# Designing a minibinder against catechol 2,3-dioxygenase

The starting design was a 94-residue minibinder, docked against a Pseudomonadota catechol 2,3-dioxygenase sequence that may represent one domain of the enzyme. All structures and binding effects here are computed estimates that only experiments could confirm.

Target: MKRFHVHIAVDNLQANIRFYSALFGAEPVIRKTDYAKWMLDDPLINFAISARGAKPGLDHVGIQADSDESLNEINQRLVQAGLSATEQKSAQCCYATSNKYWTVDPQGIAWEAFHSLTTIPTFGQDVPVPVKTSSCCSA

Starting design: GKIIRIPIDEKGFKAIVYVEKLDSGYYDFYFDINLDGEPEFILTLKEKEAKKLMSSLINPKLFTKELYEKLSSYADGIDQDALYALQQLVKLSQ

The predicted pose of the binder on its target:
């Protein structure tokens, strides 16, 4: 099962939490001082907002895949169509690993196809301290 | 709403989690990991999942792989503090 992903950069987190919570009829599942996320089953969406100084508006859209196989199929279709995507592999960081492909559509909109792996830490495993940009953990 | 304070000090993990039931029936979990009185993140769950997490915060042996996978999917690589806290609960469950 895939989720549609949307990330909006906002200039006022609380005002947008109020708006999107009303629009979706649901509370954001996670909140931070500069971030909020809704994970909905209807519509099937991963919707995030951030107040991190970026230009307000649509930051990017994407497809959250449910497996590496499903993610690779997306890339294969792009390649077969003669289109390119930039692969971003990540080392283990931020308590998770993910694989993703970035492409830009003809309108200049950034698209992210990704699969986030959840890991259960094992005894004695160290997890890197997140860097302040945390690019491997950001959508 | 009544706020429940759940301190954790076990196997090197120290945190305070504040839990509040909202009028909507959802539960807010305020995770203060740095112990500075300001939560690093807030997790908002429906009653069934909230009761499971609350039980796990009180008795970490009750924290299951299934609950971990579900909650970590909410963080999905973006929320480092949430993934860290959930990882610590896994360690405490063992």

The binder's fourth strand paired with the target strand running from V29 to R31. Its second helix reached the target's M39 and I120, the following loop lay near the target's K32, Y35 and K37, and its third helix rested on the target's Y95 and P121. Each step made a replacement in the binder's parent sequence, meaning the best design so far.

Step 1. For P39→A, the model expected binding to hold. Neither proline nor alanine made steady contact with the target from this loop. Elsewhere, the binder's Y68 lost its hydrogen bond to the target's T119 backbone and its V90 left the target's P121, with no evident net cost. The parent sequence stayed.

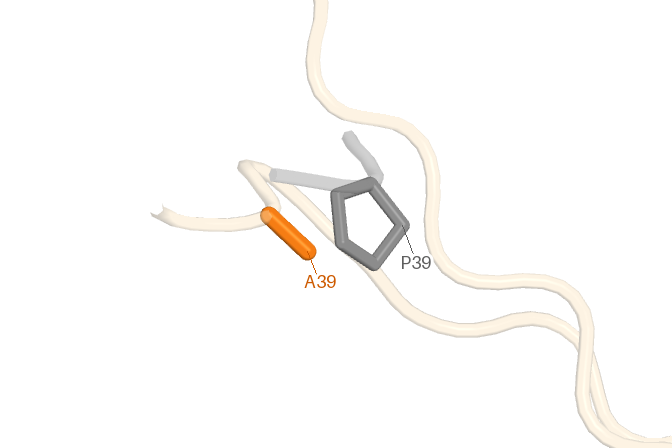
P39→A, with no target residue near enough to draw; close-ups show the old side chain in gray, the new one in orange and target residues in blue. Dashes in these pictures mark polar contacts in a single prediction; only those that persist from model to model count as bonds in the text.

Step 2. Once D76→N was made, the predicted interaction was undermined. This loop aspartate had formed a salt bridge with the target's K37 and a hydrogen bond to its N46. Asparagine, similar in size but neutral, kept neither and rested against the target's S116. That contact was apparently too little compensation, and D76 remained.

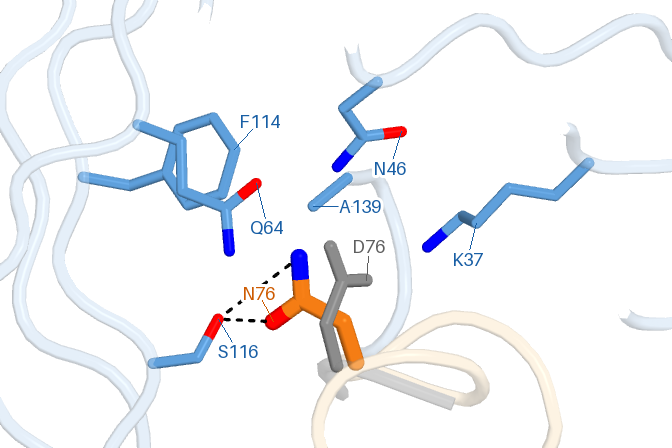
D76→N among the target's K37, N46 and S116.

Step 3. With D76→W, computed binding persisted about unchanged. Tryptophan also gave up the aspartate's links, but it leaned on the target's S116 and hydrogen-bonded to K37 through its backbone, while the binder's Y68 and Q80 reached the target's F123 and Y95. These gains may have offset the loss, so a charge here seemed dispensable. The tie left the parent sequence in place.

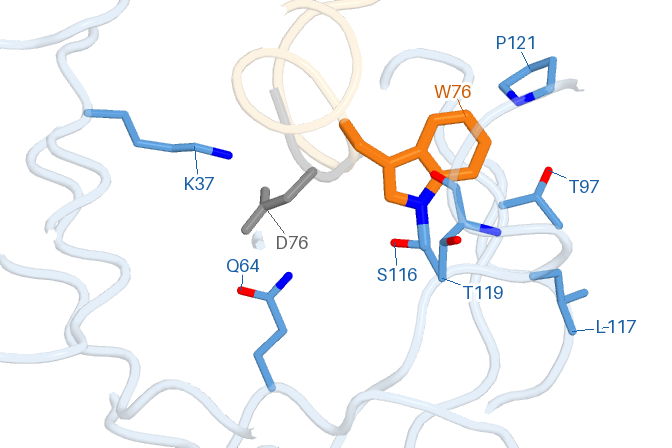
D76→W near the target's K37 and S116.

Step 4. The prediction placed S72→K below the parent sequence. Serine, in the second helix, had only grazed the target's T118, and lysine merely brushed L117 through T119. Meanwhile the binder's D76 lost its salt bridge with the target's K37. The long, positive side chain may have disturbed the neighboring loop while offering little itself, and it was dropped.

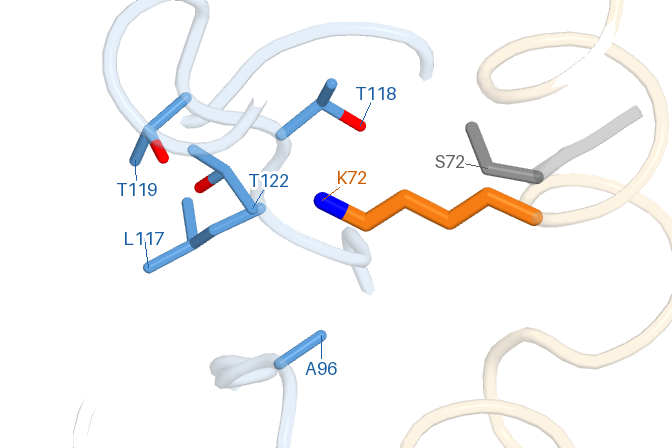
S72→K beside the target's L117, T118 and T119.

Step 5. For T44→M, the model expected binding to fall. Threonine, on the pairing strand, had lain against the target's E27 and shared a backbone hydrogen bond with V29. Methionine kept both and also reached the target's P28 and R31, although the binder's D76 salt bridge disappeared. A longer, greasier side chain perhaps suited these charged surroundings poorly, so threonine stayed.

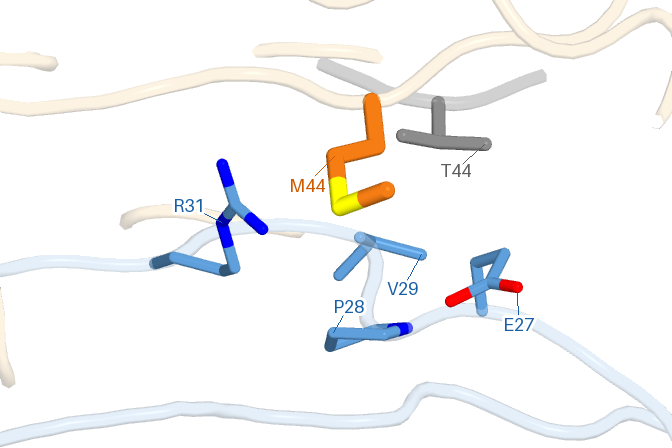
T44→M with the target's E27, P28, V29 and R31.

Step 6. Once D79→Q was made, the modelled interaction weakened. Both residues rested on the target's I30 and K32, but only aspartate could form the salt bridge with K32. The binder's D76 lost its bridge to the target's K37 as well. This lysine-rich patch appeared to prefer an acid at this loop position, and D79 was kept.

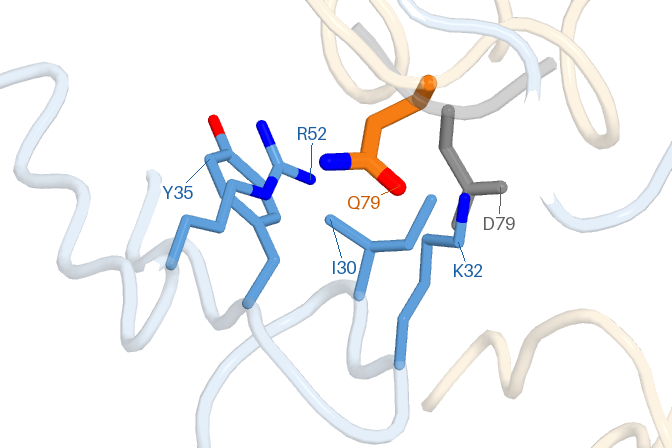
D79→Q near the target's I30, K32 and Y35.

Step 7. With T44→F, predicted binding deteriorated. Phenylalanine preserved the backbone bond to the target's V29 and the contact with E27, and added packing against V29. The contacts alone did not explain the decline. Since methionine had also fared worse, compact, polar threonine probably fitted better than a large hydrophobic residue, and it remained.

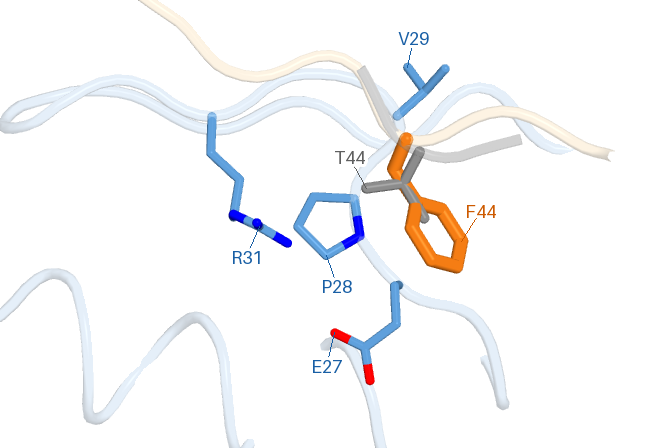
T44→F with the target's E27, P28, V29 and R31.

Step 8. The calculation put L43→V below the parent sequence. Leucine had reached from the pairing strand to nestle against the target's V29, whereas valine, one carbon shorter, scarcely met it. Valine generally suits strands, but this hydrophobic contact seemed to need leucine's reach. The replacement was set aside.

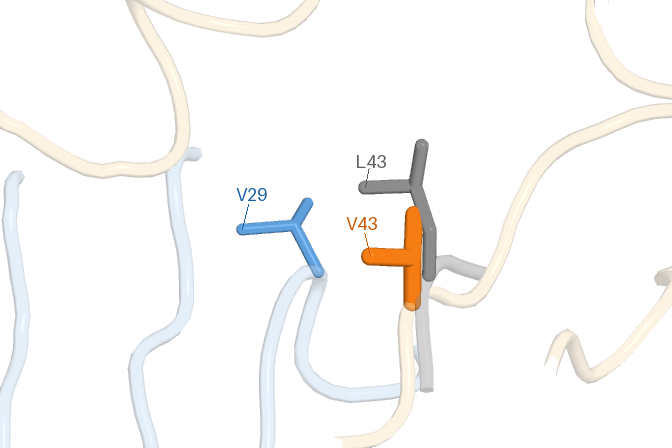
L43→V opposite the target's V29.

Step 9. For Y26→N, the model expected binding to stay about the same. Tyrosine, on the third strand, had rested against the target's E27. Asparagine hydrogen-bonded to that glutamate instead, as did the binder's S24. Polar bonding apparently served about as well as the ring's packing, and the parent sequence was retained.

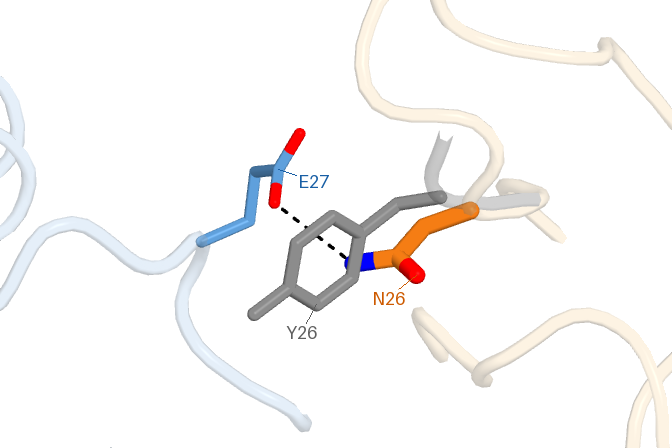
Y26→N beside the target's E27.

Step 10. Once F41→Y was made, the predicted interaction was severely undermined. Both rings sat against the target's I30 from the fourth strand, but with tyrosine the binder's D81 lost its salt bridge to the target's K32, and its Y84 left the target's Y95. The added hydroxyl may have been hard to accommodate in a nonpolar spot, shifting the third helix. Phenylalanine stayed.

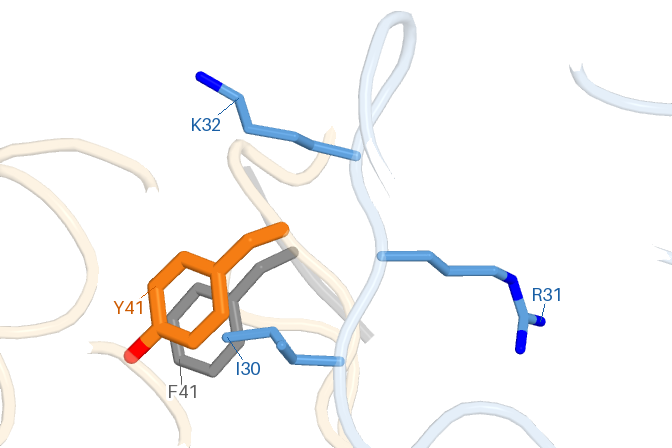
F41→Y near the target's I30, R31 and K32.

Step 11. With D28→K, computed binding deteriorated sharply. Aspartate, on the third strand, had formed a salt bridge with the target's R31. Lysine put a positive charge next to that same arginine. Trading attraction for repulsion was the likely cause, and the acid was kept.

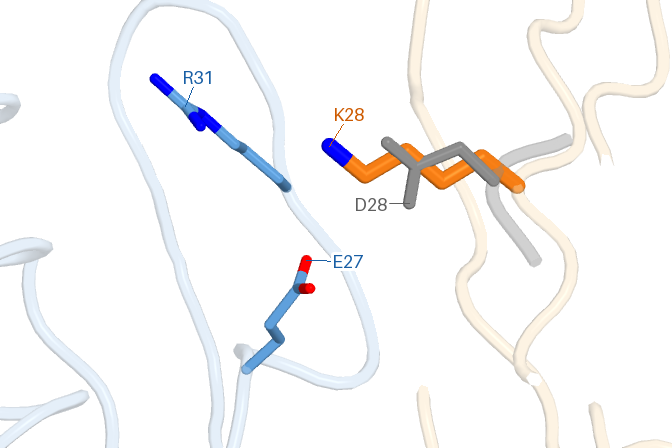
D28→K with the target's E27 and R31.

Step 12. The prediction placed I42→D far below the parent sequence. Isoleucine had joined the target's R31 through a backbone hydrogen bond and packed against it. With aspartate, the binder could not be placed reliably, so its contacts were unknown. An acid might look attractive beside arginine, but aspartate is a poor strand former and lacks isoleucine's nonpolar bulk, so it may have unsettled the pairing. I42 remained.

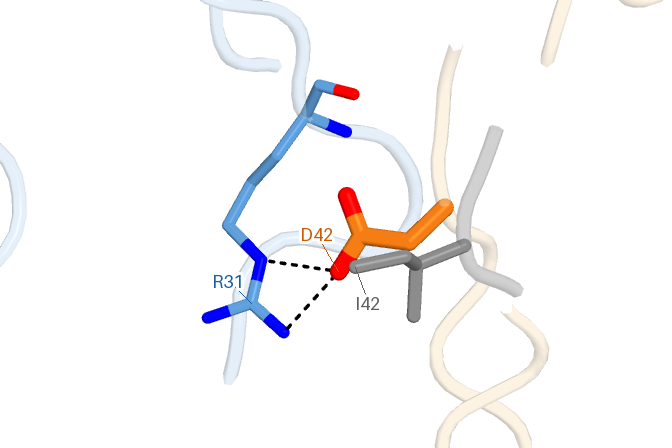
I42→D and the target's R31.

Step 13. For Y68→F, the model expected binding to hold. Tyrosine, in the second helix, had hydrogen-bonded to the target's T119 backbone and leaned on I120. Phenylalanine lost that bond but lay along the target's T118, T119 and I120. The ring's packing seemed sufficient without the hydroxyl, though with no clear gain the parent sequence stood.

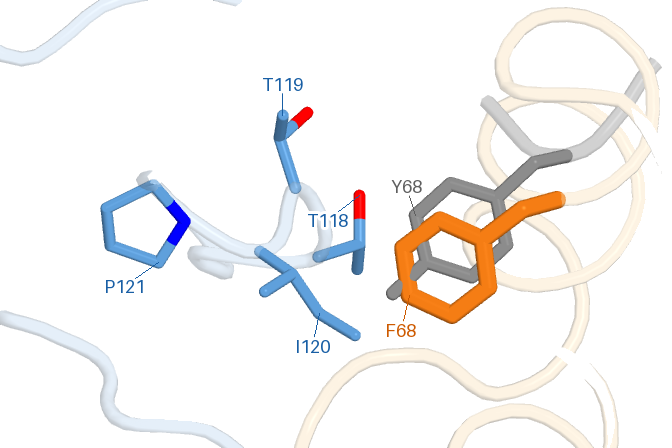
Y68→F along the target's T118 through P121.

Step 14. Once D76→E was made, the modelled interaction was weakened. Glutamate kept the charge yet lost the links to the target's K37 and N46, settling against S116 as asparagine had. Those links apparently depended on both aspartate's length and its charge, and only tryptophan had found an adequate alternative. D76 stayed.

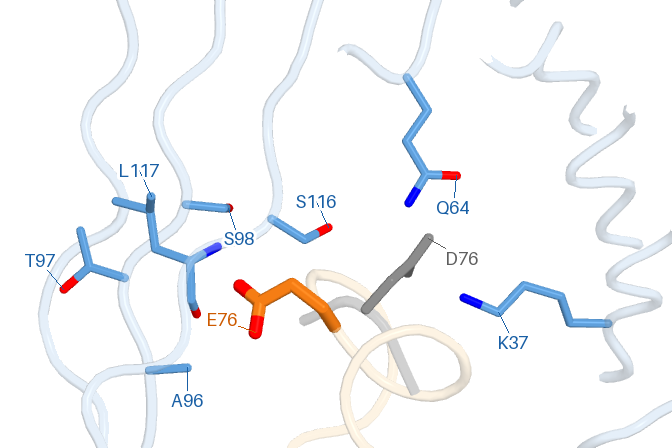
D76→E near the target's K37 and S116.

Step 15. With L83→K, predicted binding deteriorated. Leucine, in the third helix, had packed against the target's Y95, while lysine found no lasting partner. A flexible, charged side chain was probably a poor substitute for a hydrophobic one beside this aromatic residue, and leucine was retained.

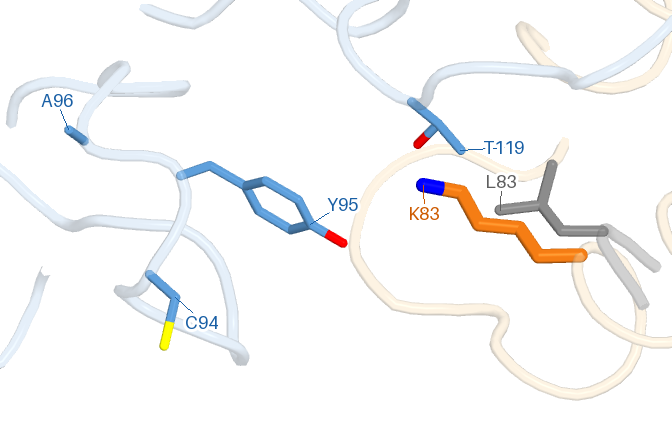
L83→K near the target's C94, Y95 and A96.

Step 16. The calculation put I78→D above the parent sequence. This loop isoleucine had rested on the target's Y35, whereas aspartate only skimmed Y35 and A139, so direct contacts did not account for the gain. Extra negative charge may have suited the region around the target's K37, or aspartate may have favored the loop's bound shape. The I78→D design became the parent sequence.

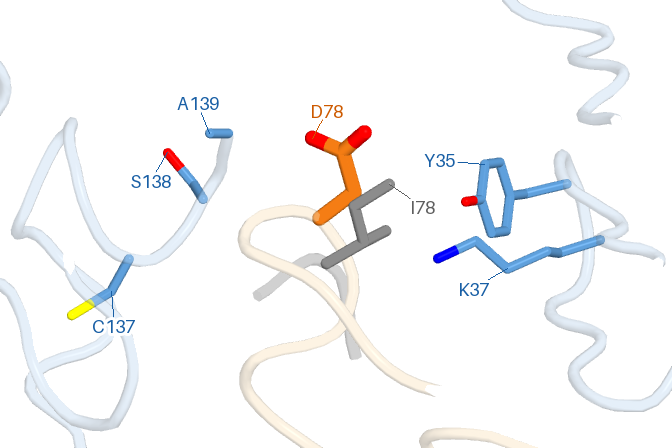
I78→D near the target's Y35, K37 and A139.

Step 17. For K91→L, made on top of I78→D, the model expected binding to rise. Lysine, late in the third helix, had touched the target's V127, while leucine settled on P121, a natural partner for a nonpolar side chain. The binder's D79 also gained a hydrogen bond to the target's Y35 and contact with K37, and its Q80 bonded to the target's A96 backbone. Leucine may have seated the helix more snugly, and it was carried forward.

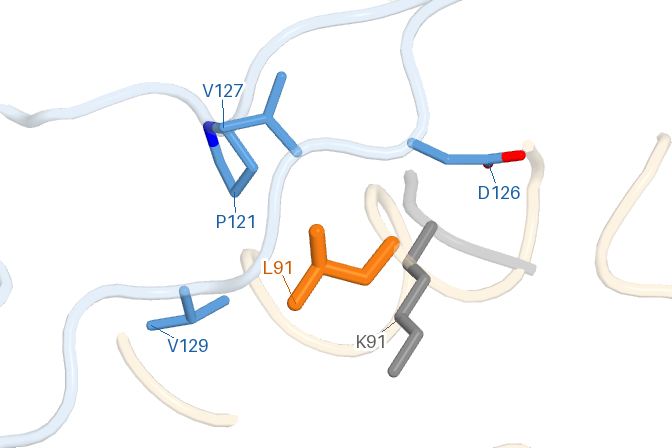
K91→L near the target's P121 and V127.

The best design overall carried I78→D + K91→L. It was predicted to bind far better than the starting design, with a confidently modelled interface.

Final design: GKIIRIPIDEKGFKAIVYVEKLDSGYYDFYFDINLDGEPEFILTLKEKEAKKLMSSLINPKLFTKELYEKLSSYADGDDQDALYALQQLVLLSQ

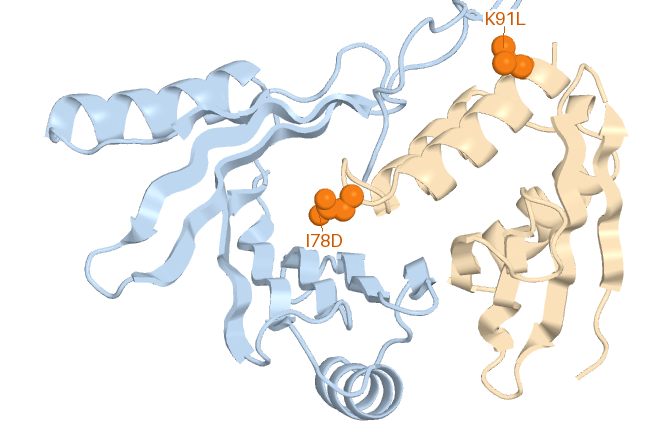
The final complex, with the target in pale blue, the binder in pale orange and the side chains that differ from the start as orange spheres.

For this target, the predictions favored a binder strand paired with V29 through R31. On the binder, that meant isoleucine at 42, leucine's reach at 43, compact threonine at 44 and a neighboring D28 facing the target's R31. Phenylalanine was strongly preferred to tyrosine at 41, although it was not among the final direct contacts.

They also favored an acidic binder loop, with aspartates at 76, 78 and 79. In the final model, D76 and D79 paired with the target's K37, and the binder's D81 with K32. The third helix did best with leucines at 83 and 91, against the target's Y95 and P121. Binder position 68 accepted tyrosine or phenylalanine, 26 tolerated asparagine, 39 alanine and 76 tryptophan.

The binder changes that the predictions most strongly disfavored were lysine at 28, tyrosine at 41 and aspartate at 42. They also argued against valine at 43, large hydrophobic residues at 44, lysine at 72 or 83, asparagine or glutamate at 76, and glutamine at 79.